# Fitting a nanobody to a phage late-transcription coactivator

This site on the phage late-transcription coactivator poses a mixed chemical problem: acidic side chains lie beside aromatic and aliphatic ones, and a loop offers backbone groups for hydrogen bonding. Every complex described here is a computed model, and every outcome is a prediction drawn from it.

Target sequence: MEGKMFKNTNEFSLFIESLVVEKRISHMDAVLLYCEQNFIDPEDISGMINKNLKQKIERDMIELNYLPKKGTLDI

Starting nanobody: QVQLQESGGGLVQAGGSLRLSCAASGSISRIPPMGWYRQAPGKEREFVAGITRRGRTRYADSVKGRFTISRDNAKNTVYLQMNSLKPEDTAVYYCAVIALERSDDGDGDLALEKYWGQGTQVTVSS

Modelled complex:
């Protein structure tokens, strides 16, 4: 993945989704992995993320923040 | 469109030091992520060191503790300070820039493009 280049946001976003499947990691972690490998600050890559990937990242973040509270509520 | 100009290569004895420079020019609105790669004869090009726009650094294991990457944002220039050089560091060293640019696909889309310098020879004699 190091040195991979992309001509548009859809191509980048589809690549990120392929990393999610291949490495069995969250969408956010796939973006962070790409940034680490290519010396890109994560704050600077948001413009390469299409609408579908943004929604999946948001969904992942909600699930990570909420899962323990759901288990606790079943008292 | 980005042009890269490398300098600072040369011949040095083992244990010596060199400082490589790479100046980026052209259509740059921000200082991009920059890095150094090297290619020895008969080998594939390998990553050496990289620095993000915000100054975060990463190094190949083979150079950690000996090489230091830094940048001068005012000059759009990255430096590679190479200390304690070994014969196995002999290679052509290439500067690379990763640029976030407008896509050729039209309205408002973005692309990631990589630009390479011409390379500078580093030779470390025993």

Numbering is sequential along each chain, with no antibody scheme. Residues belong to the binder unless assigned to the target. Each mutant is built from and compared with the working design, the best so far, and its swaps are kept only if it ranks better.

## Contacts across the CDR loops

What happens when CDR3 takes Asp105 to Gly and Leu110 to Phe?

Prediction: The mutant ranks worse. Asp105 normally hydrogen-bonds to target Asn8, and Leu110 rests against target Gly47. Losing the carboxylate or adding a bulky ring could be responsible, but the mutant has no reliable modelled position to inspect.

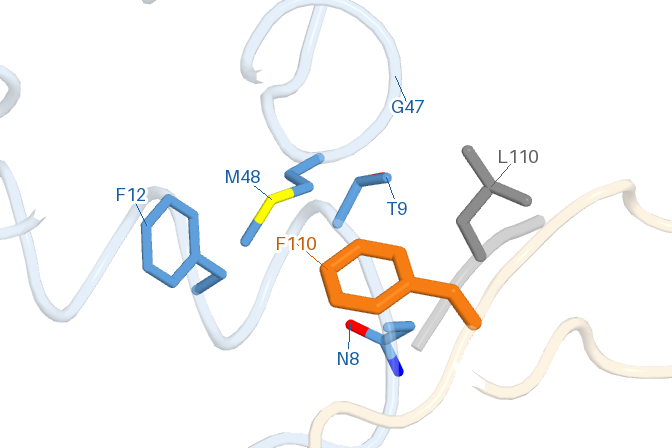
Leu110 to Phe, with the old side chain gray, the new one orange, and target residues including Thr9, Phe12 and Gly47 blue. Here and below, any dashes link polar atoms that lie close in one sampled model; the description keeps to bonds found in a majority of the models.

How does Thr52 to Trp in CDR2 fare?

Prediction: It ranks better and is kept. Threonine lies against target Phe39, Ile40 and Asp41 and hydrogen-bonds to that aspartate. Tryptophan also reaches target Glu36 and bonds instead to the target's Ile40 backbone, while nearby arginines rearrange their salt bridges. The wider coverage may help in this setting.

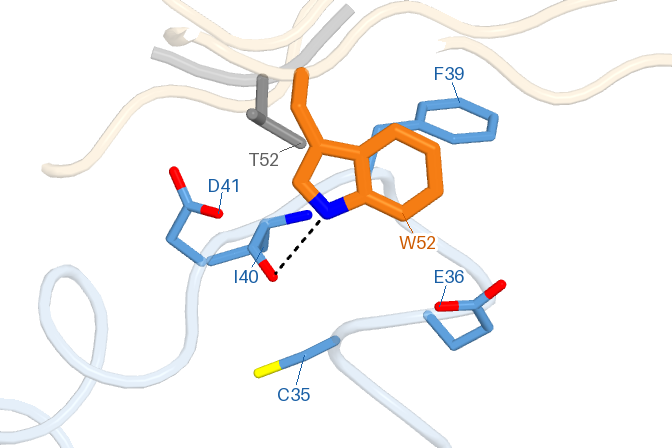
Thr52 to Trp, with target Glu36, Phe39, Ile40 and Asp41.

What follows from Ala96 to Leu with Ile98 to Arg in CDR3?

Prediction: This pair ranks far worse. Ala96 has no lasting target contact, whereas Ile98 sits against target Asn38. The mutant cannot be placed with confidence. A long, charged side chain may suit this partly nonpolar region poorly, though the pair cannot separate the swaps.

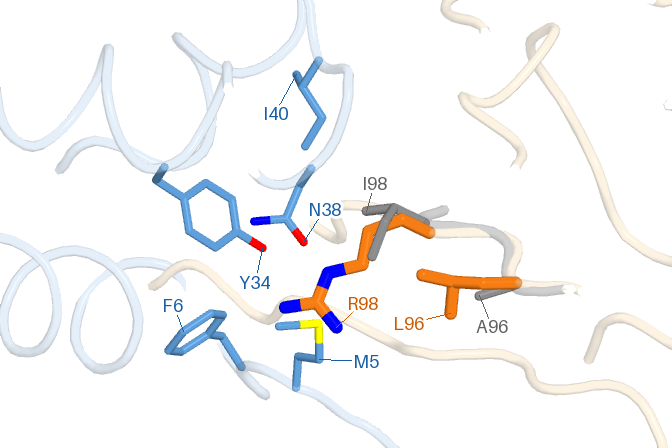
Ile98 to Arg and Ala96 to Leu, overlaid on the earlier pose with target Met5, Tyr34 and Asn38.

In CDR1, what do Arg30 to Lys and Pro33 to Val do?

Prediction: Together they rank better, and both carry forward. Arg30 has no steady partner, but Lys30 forms a salt bridge with target Asp44. Val33 keeps proline's contact with target Phe39 and adds target Ile40. Charge pairing, nonpolar contact or both may account for the gain.

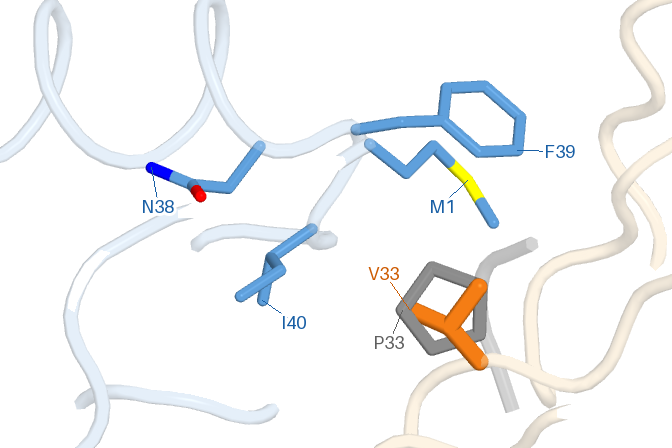
Pro33 to Val, with target Met1, Asn38, Phe39 and Ile40.

## CDR2 beside target Phe39

What is the effect of Gly50 to Phe?

Prediction: The mutant ranks far worse. Gly50 only grazes target Phe39, and with phenylalanine no dependable complex emerges. The space probably cannot hold a second aromatic ring.

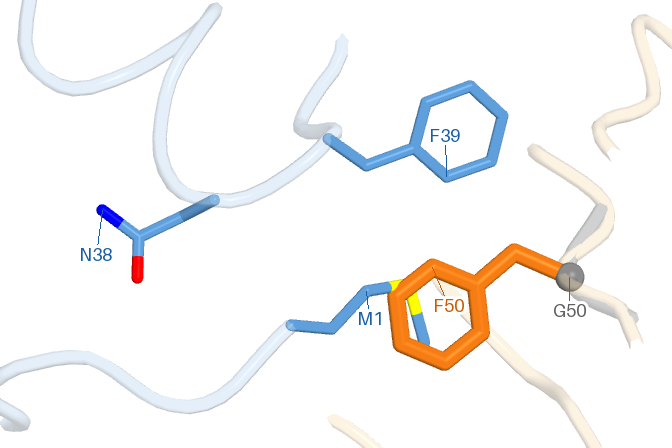
Gly50 to Phe, overlaid on the earlier pose with target Met1, Asn38 and Phe39.

How does Trp52 to Thr compare with the working design?

Prediction: The reversal ranks better and is kept. Threonine gives up tryptophan's hydrogen bond, now to the target's Phe39 backbone, for one to target Asp41, with which Arg56 also regains a salt bridge. Only CDR1 has changed since tryptophan was favored, so the preference here seems to depend on that loop.

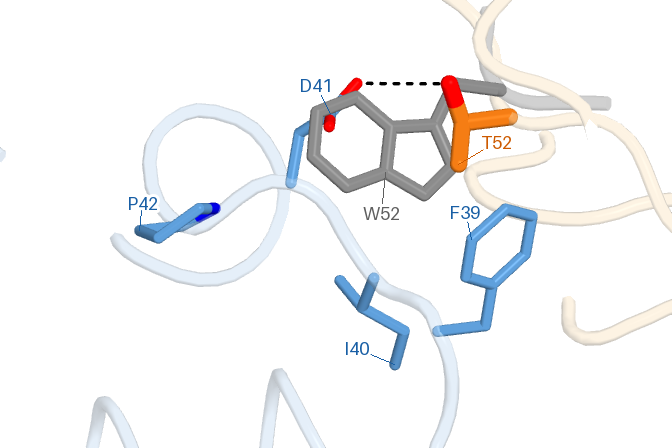
Trp52 to Thr, with target Phe39, Ile40, Asp41 and Pro42.

## The target's N-terminus and aromatic patch

What does Lys114 to Met in CDR3 do?

Prediction: The ranking is about the same. Lysine lies against target Met5, and methionine touches both that residue and target Met1. Either long side chain apparently supplies enough nonpolar surface.

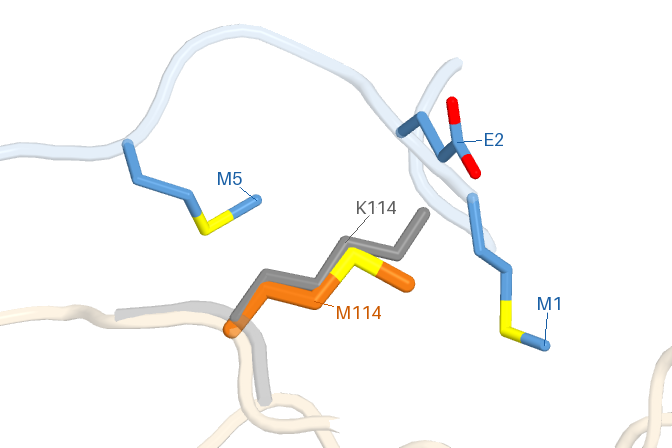
Lys114 to Met, with target Met1, Glu2 and Met5.

And Arg58 to Lys in CDR2?

Prediction: It ranks roughly level. Both side chains lean on target Phe39, suggesting that this contact does not need arginine's guanidinium group.

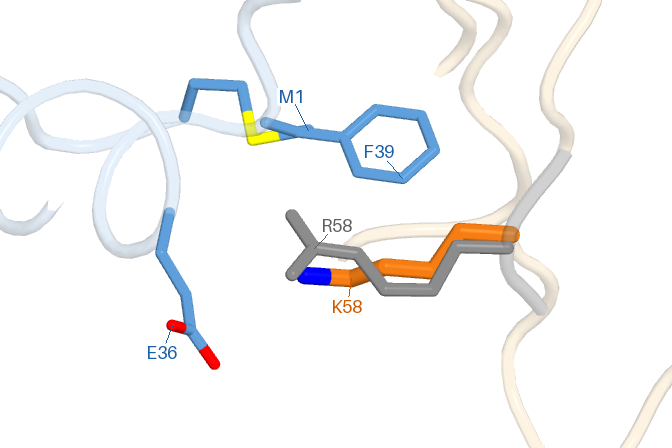
Arg58 to Lys, with target Met1, Glu36 and Phe39.

What if CDR3 combines Ala96 to Leu with Lys114 to Met?

Prediction: The rank is essentially unchanged. Leu96 and framework Phe47 gain contact with target Met1 and Met114 stays against target Met5, while Ile98 loses target Ile40. Since leucine is tolerated here, Arg98 becomes the likelier cause of the earlier large drop.

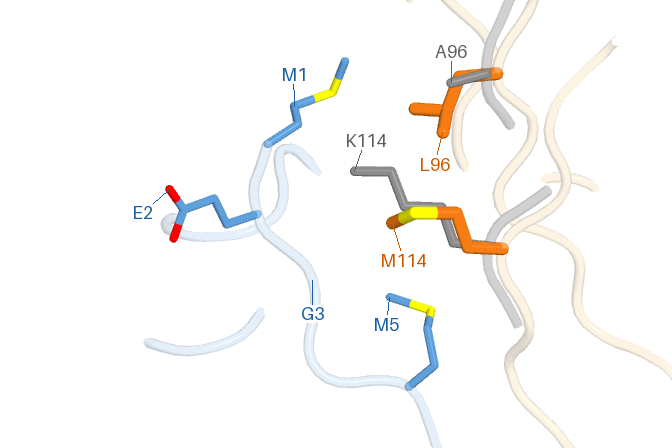
Lys114 to Met and Ala96 to Leu, with target Met1, Glu2 and Met5.

## CDR3 along the target's N-terminal loop

Where does Ala111 to Phe rank?

Prediction: It ranks worse. Either residue touches target Lys7, but the mutant loses hydrogen bonds from Ser103 to the target's Lys7 backbone, from Asp105 to target Asn8, and between the backbones of Leu110 and target Thr9. The ring gains no new partner and may strain the loop's fit.

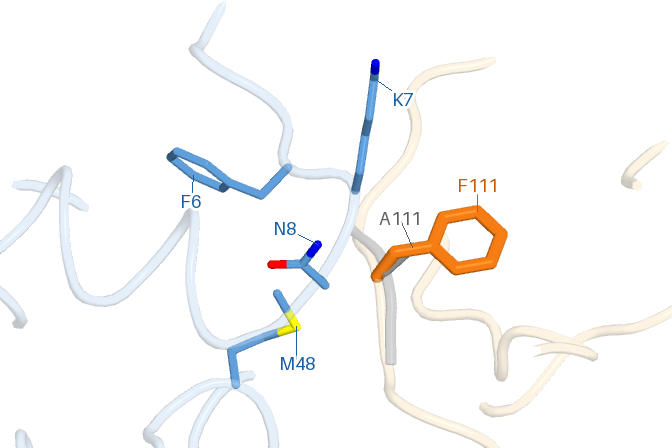
Ala111 to Phe, with target Phe6, Lys7, Asn8 and Met48.

What comes of reversing a charge with Glu113 to Arg?

Prediction: The ranking hardly moves. Glutamate merely brushes target Met5, Phe6 and Lys7, and arginine makes similarly faint contact with target Met5 and Lys7. Charge probably matters little at so loosely engaged a position.

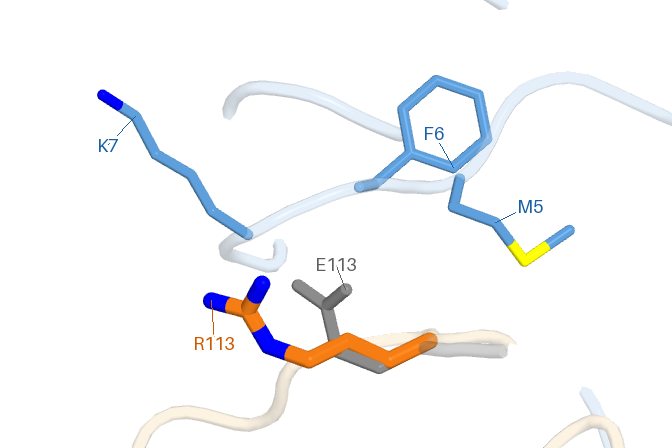
Glu113 to Arg, with target Met5, Phe6 and Lys7.

How does the interface respond to Asp109 to Glu?

Prediction: The mutant ranks about the same. The longer acid keeps the hydrogen bonds to the side chain and backbone of target Thr9, though it no longer nestles against that residue. The bonds lost with Phe111 disappear here too, so their loss alone is unlikely to explain that mutant's decline.

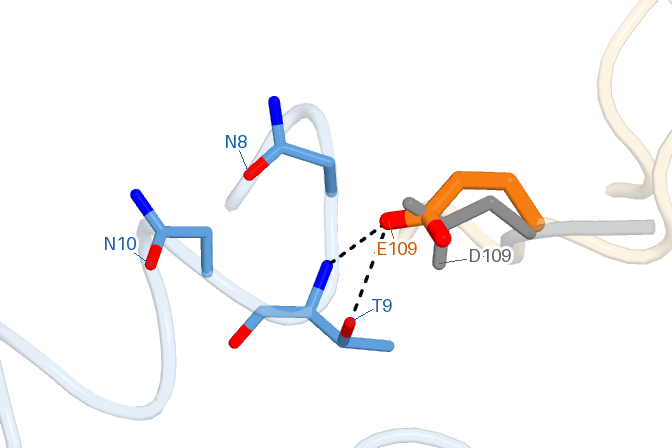
Asp109 to Glu, with target Asn8, Thr9 and Asn10.

What about Leu112 to Ser together with Glu113 to Asp?

Prediction: The combination ranks worse. Leu112 fits among target Met5, Tyr34, Ile45 and Met48. Serine retains only the backbone hydrogen bond with target Phe6. Asp113 gains contact with target Met5, but Ile98 and Lys114 lose it. Removing leucine from a hydrophobic cluster is the likely cost, although that swap is not tested alone.

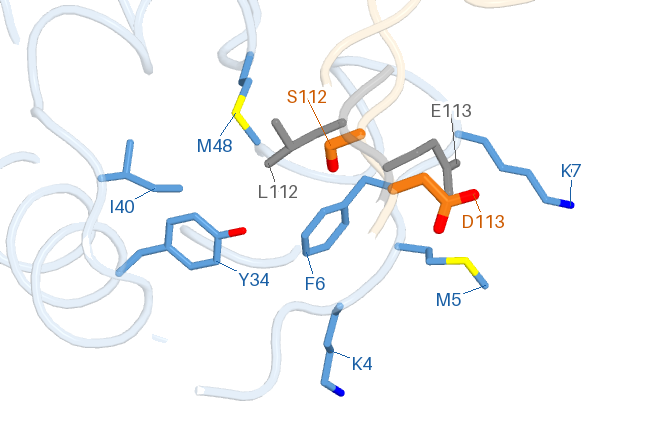
Leu112 to Ser and Glu113 to Asp, with target Met5, Phe6, Tyr34 and Met48.

## CDR2 and CDR3 around the nonpolar surface

What results from Gly50 to Ala in CDR2?

Prediction: It ranks on a par with the working design. The methyl group firms up glycine's faint contact with target Phe39. There appears to be room for a small side chain, with no evident reward for filling it.

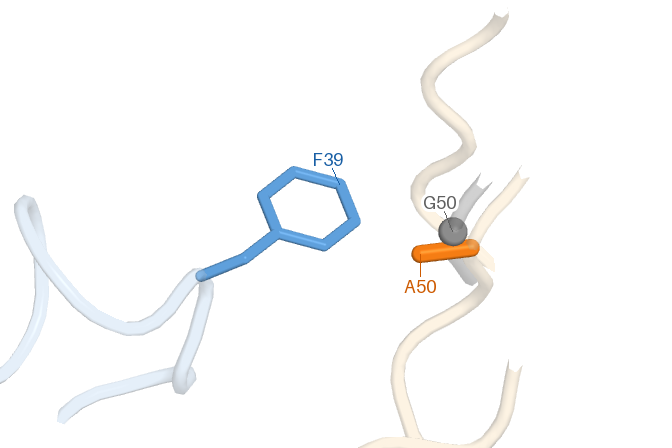
Gly50 to Ala, with target Phe39.

How do Arg56 to Leu in CDR2 and Ser103 to Ile in CDR3 fare?

Prediction: The rank holds about steady. Leu56 keeps contact with target Phe39 but cannot form arginine's salt bridge to target Asp41. Arg54 takes over that pairing, perhaps compensating. Ile103 trades serine's hydrogen bond to the target's Lys7 backbone for contact with target Asn8.

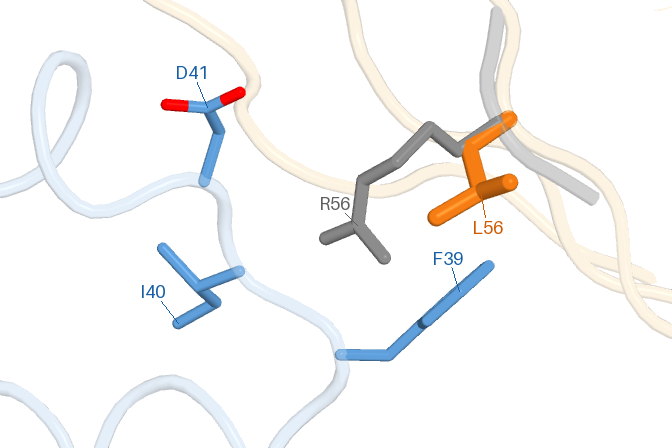
Arg56 to Leu, with target Phe39, Ile40 and Asp41.

What happens with Ala96 to Leu and Glu101 to Val in CDR3?

Prediction: This mutant ranks better, and both swaps are kept. Neither original residue has a steady target contact. Leu96 only skims target Met1, Val101 finds no partner, and Ile98 loses target Ile40. The contacts do not explain the gain, and neither swap can be credited alone.

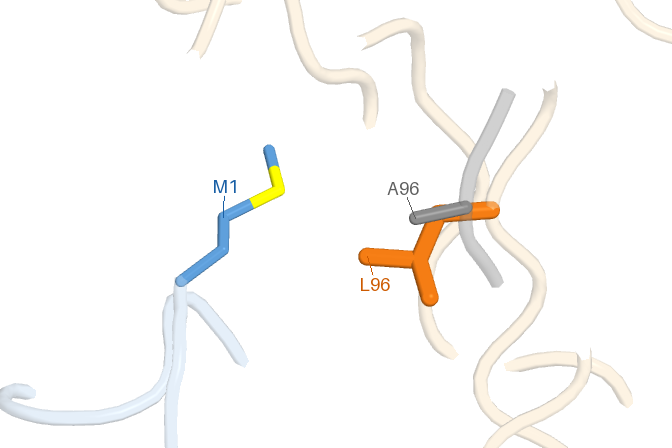
Ala96 to Leu, with target Met1.

## The whole interface

The best design overall carries Arg30 to Lys, Pro33 to Val, Ala96 to Leu and Glu101 to Val. It ranks far better than the start, and its interface is predicted with confidence.

Final nanobody: QVQLQESGGGLVQAGGSLRLSCAASGSISKIPVMGWYRQAPGKEREFVAGITRRGRTRYADSVKGRFTISRDNAKNTVYLQMNSLKPEDTAVYYCLVIALVRSDDGDGDLALEKYWGQGTQVTVSS

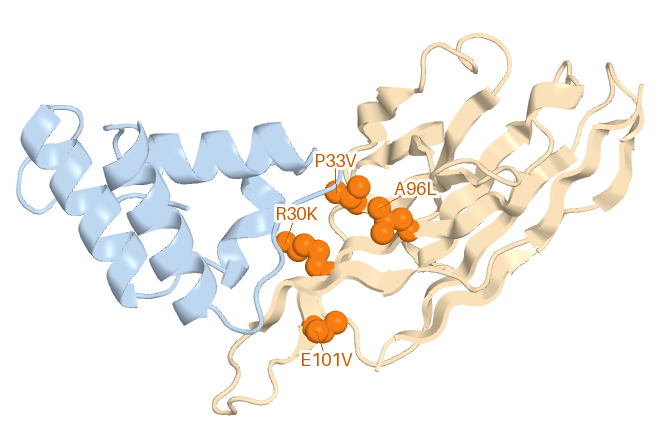
The final complex, with the target pale blue, the binder pale orange, and side chains that differ from the start as orange spheres.

The predictions favor positive side chains facing the target's acids: Lys30 and Arg53 at target Asp44, Arg54 at target Glu43, and an arginine at target Asp41. With Lys30 and Val33 present, they prefer a small hydrogen-bonding threonine at position 52. They also favor aliphatic side chains on the nonpolar surfaces, with Val33 against target Phe39 and Ile40, and Leu112 among target Met5, Tyr34, Ile45 and Met48. CDR3 pairs its backbone with target Phe6 and Thr9, and either acid serves at position 109.

Binder positions 58, 113 and 114 tolerate the alternatives tried. The changes to avoid are bulky rings at the small positions 50 and 111 and, on the less certain evidence of paired swaps, arginine at 98, a small polar residue at 112, and Gly105 combined with Phe110.